Scientist: An arginine sits amid the helical face we want to cover, with histidines and glutamates nearby. The target is a hemerythrin-like domain-containing protein: MVSGPGLKQVDSHAAIHEAALSEARELNDILTQLLKDEQKEKALEIAYITVEHWETRTLRHAEAEENGLYKDLVEESPELENDVIALTRDHNTMRYFVKKIKETLENEGINDEVLQQFHALVHVDMFHNLEEERILPHH

The starting minibinder, which receives every substitution, is: QLLFLAPNATPEQRARLRELYRQENEALSEVYERALAGPMSPEEYADAQLQVERYYARRQEEILQ

The predicted pose of the binder on its target:
């Protein structure tokens, strides 16, 4: 049997990727409005949901990629080693922001600094994903 | 997709929708991890993702009835 018209691996990763980013942006928009309307109790609830979203949808993927895909890429194509180091650095930057956000939420609650850090996560992840797509196998 | 924020939902409905949102996020992450951990064709990956999305869409509709 010879049939393989399925989606390219890159296309499937990109679709999940865009869905996660779209939801993170929507959560950031909601946080922005709640803070503008001075609804801090609701904003704090949404901030914790946003942290959970990042930890579940993005950082778990990051860990799985580091433990599998990135090692396989370098084994197959040693010239990609510096690219994989850079991709891993992006993941560490996102982990740092999530850690700082959680500390701030616990100690100070939701504020403009937290919202700025949520926006930074979106930008870091967006550029990270474009670079990742550049080096992943295409079919 | 953030149906737990729907203005017409009761507090009980919101709590249930919030839990479904958490569960869906975990299920999508598990599909991704399976695709990375072993040979999964692009078609199998897309089908698994779609199955998760369809399952949770049905659960959300049931809560809001």
């Amino acid at each position: 049997m010879v049939s393989g018209p399925g989606l390219k691996q890159v296309d499937s990763h990109a679709a999940i990727h865009e869905a996660a980013l779209s939801e993170a942006r929507e959560l950031n928009d909601i946080l922005t409005q709640l803070l503008k309307d001075e609804q801090k109790e609701k904003a704090l609830e949404i901030a914790y949901i946003t942290v959970e979203h990042w930890e579940t949808r993005t950082l778990r993927h990051a860990e799985a990629e580091e433990n599998g895909l990135y090692k396989d890429l370098v084994e197959e194509s040693p010239e990609l080693e510096n690219d994989v180091i850079a991709l891993t650095r992006d993941h560490n930057t996102m982990r740092y922001f999530v850690k700082k956000i959680k500390e701030t939420l616990e100690n100070e609650g939701i504020n403009d600094e937290v919202l700025q850090q949520f926006h930074a996560l979106v930008h870091v992840d967006m550029f990270h994903n474009l670079e990742e797509e550049r080096i992943l196998p295409h079919h | 997709q953030l149906l737990f924020l729907a203005p017409n939902a009761t507090p009980e409905q919101r709590a249930r929708l919030r839990e479904l949102y958490r569960q869906e996020n975990e299920a999508l992450s598990e599909v991704y991890e399976r695709a990375l951990a072993g040979p999964m064709s692009p078609e199998e990956y897309a089908d698994a993702q779609l199955q998760v999305e369809r399952y949770y869409a049905r659960r959300q509709e049931e809560i809001l009835q």

Colleague: All structures and outcomes here are computed, and no experiment backs them.

Scientist: What about L to Y at position 28 with S to L at 29? L28 rests against target R57, while S29 touches target R60 and hydrogen-bonds to the backbone of target T56.

Colleague: The mutant underperforms in silico and has no reliable pose. Crowding or the missing hydroxyl could be responsible. We keep the starting design.

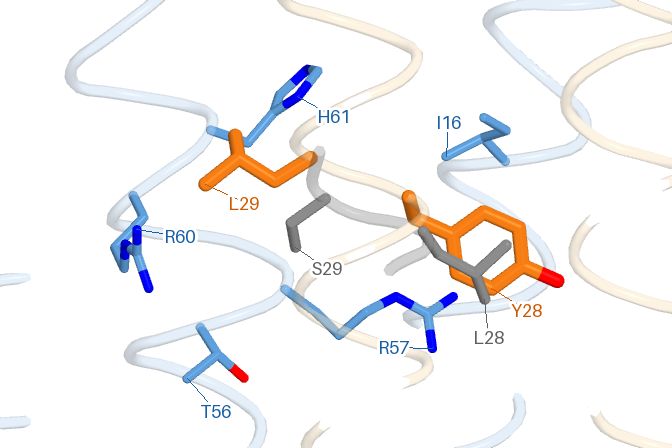
L28Y and S29L near target T56, R57 and R60, with old side chains gray, new ones orange and target residues blue. Only one of the repeated predictions is pictured each time, with dashes for its possible hydrogen bonds; only those that persist from model to model count as bonds in the text.

Scientist: And E to R at position 24? E24 has no lasting contact with the target.

Colleague: That is predicted to stabilize the complex greatly. R24 forms a salt bridge with target E23, which apparently outweighs its closeness to the positive target R57. This becomes the current lead.

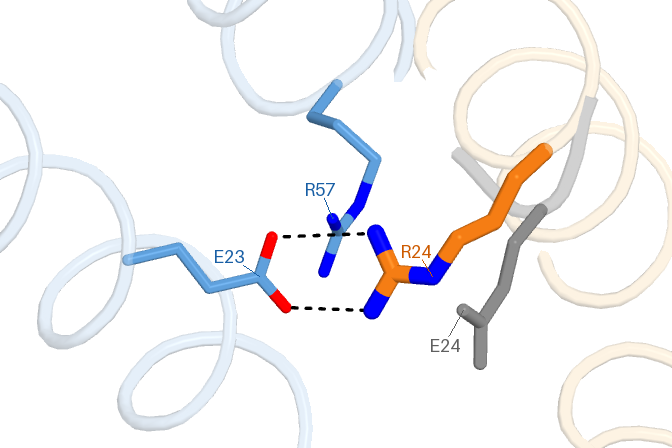
E24R with target E23 and R57.

Scientist: M to L at position 40? This loop residue makes a backbone hydrogen bond with target G6.

Colleague: The predicted effect is neutral. L40 only grazes target P5 and G6, so that bond seems dispensable. M40 stays.

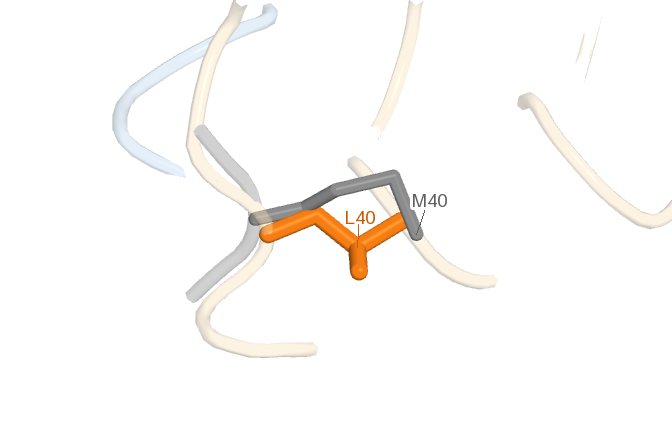
M40L, with no target residue close enough to draw.

Scientist: E to P at position 33, with P to A at 42? E33 forms a salt bridge with target R60, and P42 lies against target G6.

Colleague: The calculation strongly disfavors this. P33 loses hold of the target, A42 meets target Q9, and binder S29 loses its backbone bond to target T56. Proline removes a charge and probably distorts the first helix, though the substitutions aren't separated.

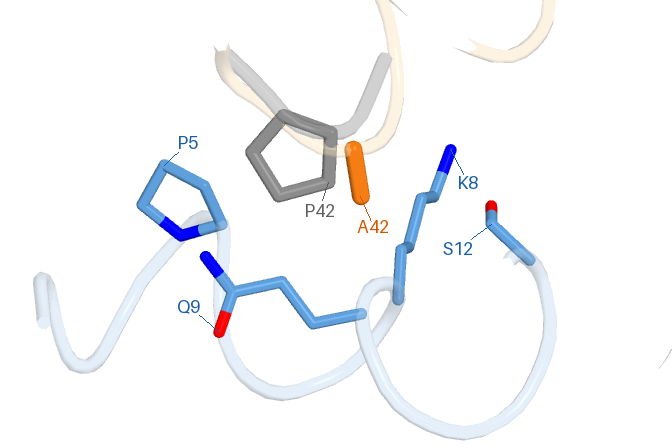
P42A near target P5, Q9 and S12, with the old binder laid onto the new pose.

Scientist: R to M at position 18, with Y to F at 32? R18 touches target I49 and pairs with target E52. Y32 nestles among target L7, I16 and H61 and hydrogen-bonds to target E65.

Colleague: Together they are expected to reduce affinity. M18 lies along target E45 and I49, and F32 keeps much the same surroundings. Both give up polar bonds to glutamates, and either loss may matter.

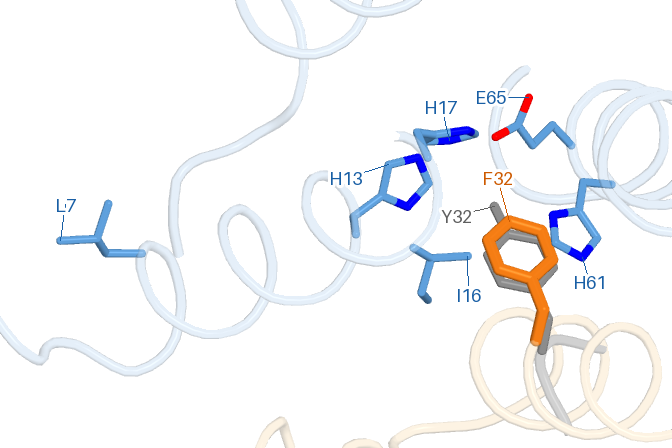
Y32F among target H13, I16, H61 and E65.

Scientist: S to Y at position 29, with Y to V at 45? In the current lead, S29 hydrogen-bonds to target T56 and H61, and Y45 leans on target I16.

Colleague: The predicted effect is negative. Y29 lies against target R60 and H61 without serine's hydrogen bonds, while V45 touches target S12 and I16. Binder N25 also loses its bond to target R57, so the bulky ring may disturb a polar network.

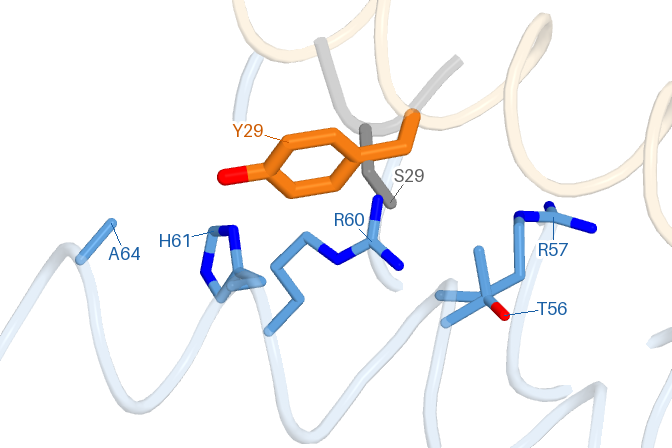
S29Y near target T56, R60 and H61.

Scientist: P to V at position 42, with Y to I at 45? The old residues contact target G6 and I16, respectively.

Colleague: This pair is predicted to destabilize the complex. V42 meets target Q9, and I45 reaches target G6 and I16. Farther off, binder E30 loses its salt bridge to target R60, and binder S29 its bond to target H61. Perhaps the binder sits differently.

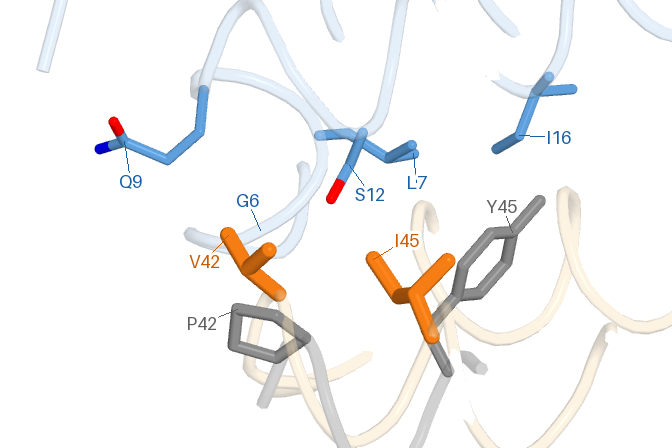
P42V and Y45I near target G6, Q9 and I16.

Scientist: E to W at position 30, with A to I at 37? E30 makes that bridge to target R60, and A37 just brushes target M1.

Colleague: It underperforms badly in silico. W30 only skims the arginine, and I37 finds no regular partner. The lost charge pair is a plausible cause, but I37 may contribute.

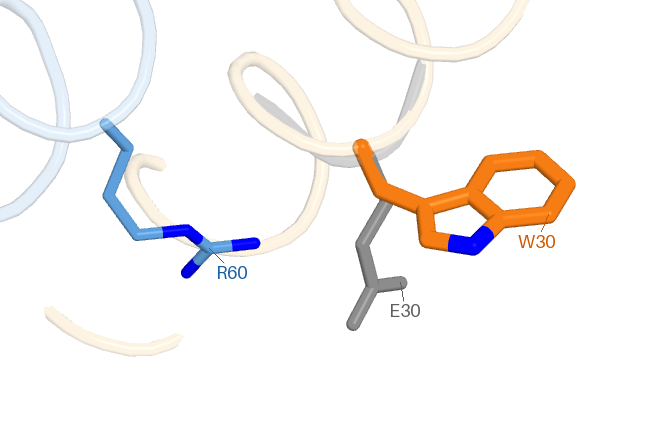
E30W beside target R60.

Scientist: Y to F at position 21, with L to A at 50? Y21 touches target I49 and hydrogen-bonds to target E23 and H53. L50 has no persistent target contact.

Colleague: The calculation favors this mutant, making it the current lead. F21 sits against target I49 and H53, while A50 stays off the interface. Binder N25 now hydrogen-bonds to target H53, which may offset the missing hydroxyl. Neither substitution can take sole credit.

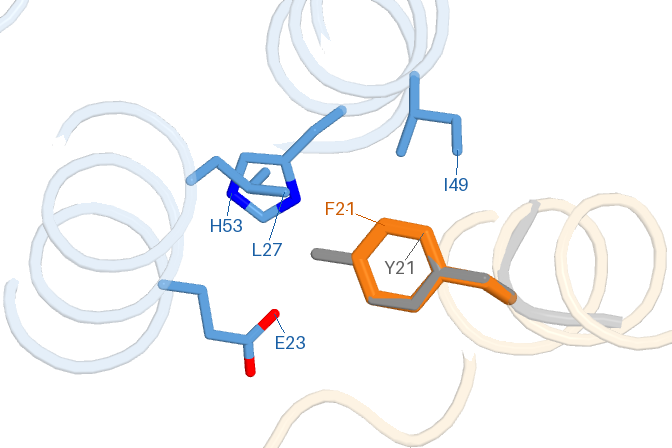
Y21F near target E23, I49 and H53.

Scientist: S to L at position 29 alone? The serine still bonds to target T56 and H61 and touches target R60.

Colleague: Expected affinity falls sharply, and no dependable pose emerges. Together with the earlier leucine and tyrosine mutants, this suggests the spot needs a small hydrogen-bonding side chain.

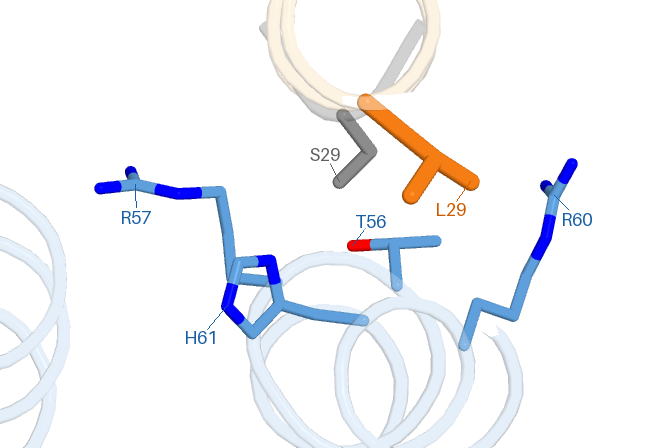
S29L near target T56, R60 and H61.

Scientist: G to L at position 38, with Y to W at 45? G38 makes a backbone hydrogen bond with target G4, and Y45 contacts target L7 and I16.

Colleague: The predicted effect is strongly negative. L38 loses that contact, W45 lies against target S12, A15 and I16, and binder N25 loses its bonds to target H53 and T56. The loop may need glycine's flexibility, or tryptophan may fit poorly.

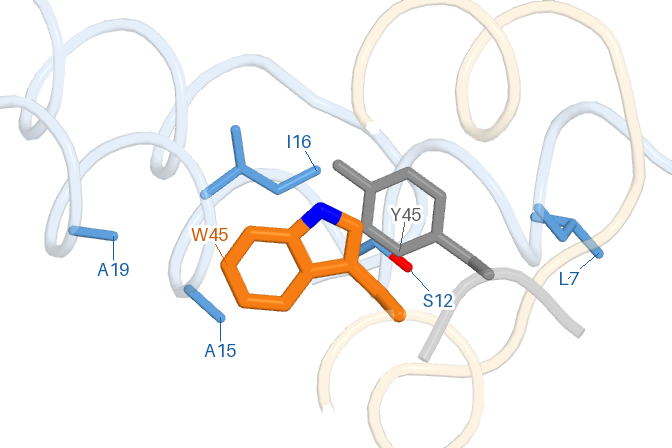
Y45W near target L7, S12, A15 and I16.

Scientist: R to K at position 18, with R to M at 24? These arginines form salt bridges with target E52 and E23, respectively.

Colleague: The combination is heavily disfavored by the calculation, and its placement is uncertain. Methionine cannot pair with target E23, which fits the earlier gain from R24, though lysine's shorter reach could also count.

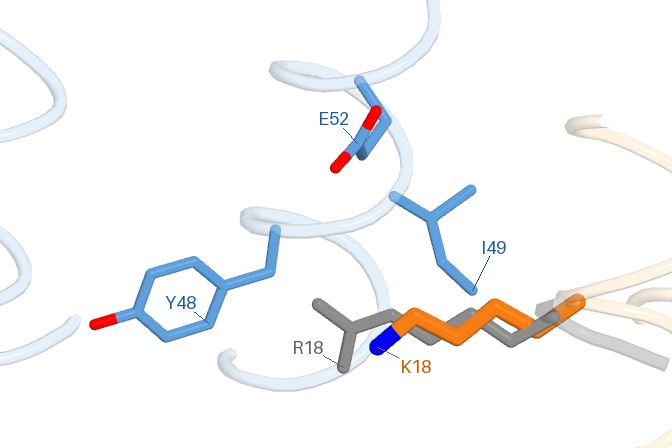
R18K near target Y48, I49 and E52.

Scientist: R to Y at position 22, with A to S at 35? R22 only glances off target E52 and T56. A35 touches target L7 and bonds through its backbone to target G4.

Colleague: Affinity is expected to drop. Y22 settles against target I49 and E52, while binder R18 switches from target E52 to E45. S35 keeps target L7 but loses the backbone bond. The ring may displace R18, though either substitution could be the cause.

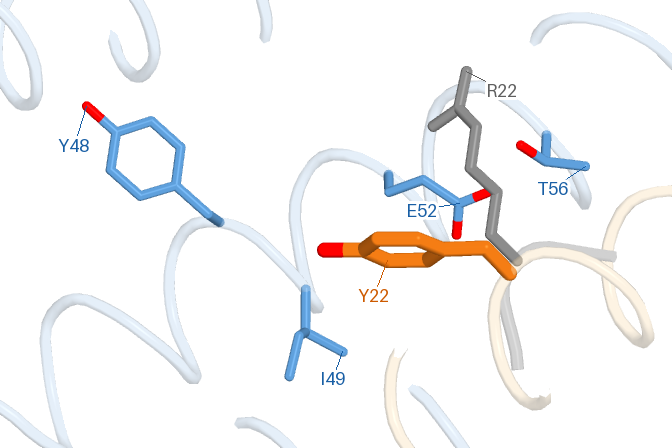
R22Y near target I49, E52 and T56.

Scientist: L to F at position 2, with R to K at 22? L2 rests on target E26 and L27, and R22 still hardly meets the target.

Colleague: This outperforms the current lead in silico and replaces it. F2 spreads across target E23, E26, L27 and I30, and K22 lies against target E52. Broader packing may compensate for binder N25 losing its bonds to target H53 and T56, but the credit can't be divided.

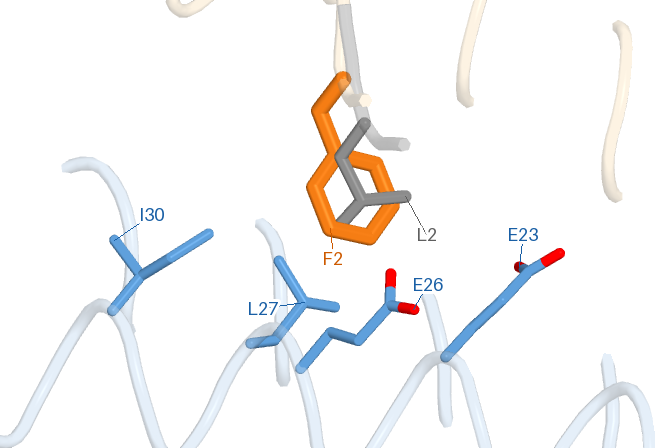
L2F with target E23, E26, L27 and I30.

Scientist: L to A at position 5, with E to D at 33? L5 touches target I30, and E33 both lies along target R60 and pairs with its charge.

Colleague: The calculation disfavors them. A5 falls short of the target, while D33 keeps the salt bridge without the packing. Both side chains are shorter, so lost contact surface is a likely reason.

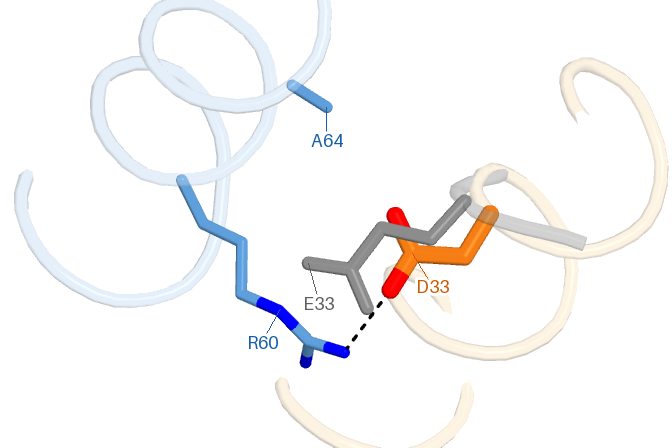
E33D near target R60 and A64.

Scientist: N to G at position 8? N8 is in a loop, without a stable target partner.

Colleague: The prediction is essentially unchanged, and G8 makes no lasting contact either. N8 stays.

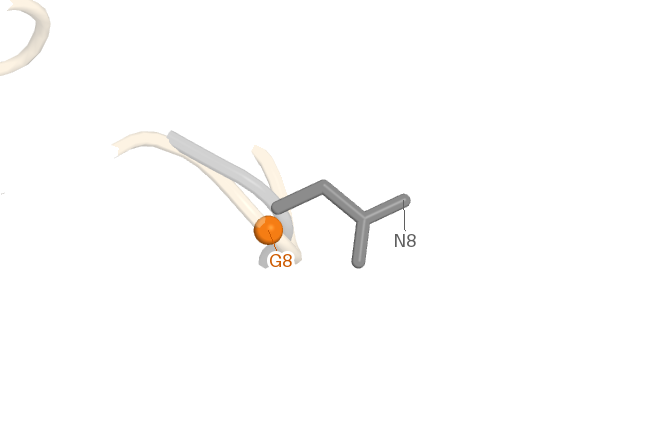
N8G, with no target residue near enough to draw.

Scientist: Which design is best overall?

Colleague: The current lead, which far outperforms the start in silico and has a confidently modelled interface. It carries E to R at position 24, Y to F at 21, L to A at 50, L to F at 2 and R to K at 22: QFLFLAPNATPEQRARLRELFKQRNEALSEVYERALAGPMSPEEYADAQAQVERYYARRQEEILQ

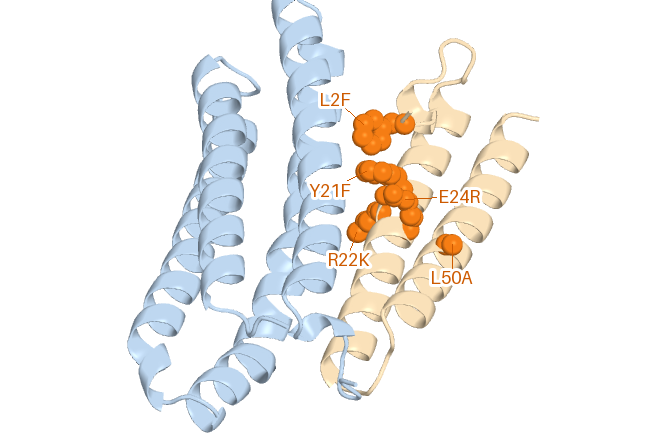
The final complex, with the target pale blue, the binder pale orange and side chains that differ from the start as orange spheres.

Scientist: So what does this target want?

Colleague: The predictions most clearly favor arginine at binder position 24, facing target E23, and a small serine at 29, bonding to target T56 and H61.

The remaining evidence comes from paired substitutions. It favors hydrophobic side chains at binder positions 2 and 5 over target L27 and I30, and phenylalanine at 21 against target I49 and H53. It supports keeping binder R18 beside target I49, glutamates at 30 and 33 near target R60, and tyrosines at 32 and 45 around target I16, with Y32 bonding to target E65.

The predictions argue against bulk at binder position 29, proline within the first helix, replacing G38, and removing the charges that face target E23 and R60.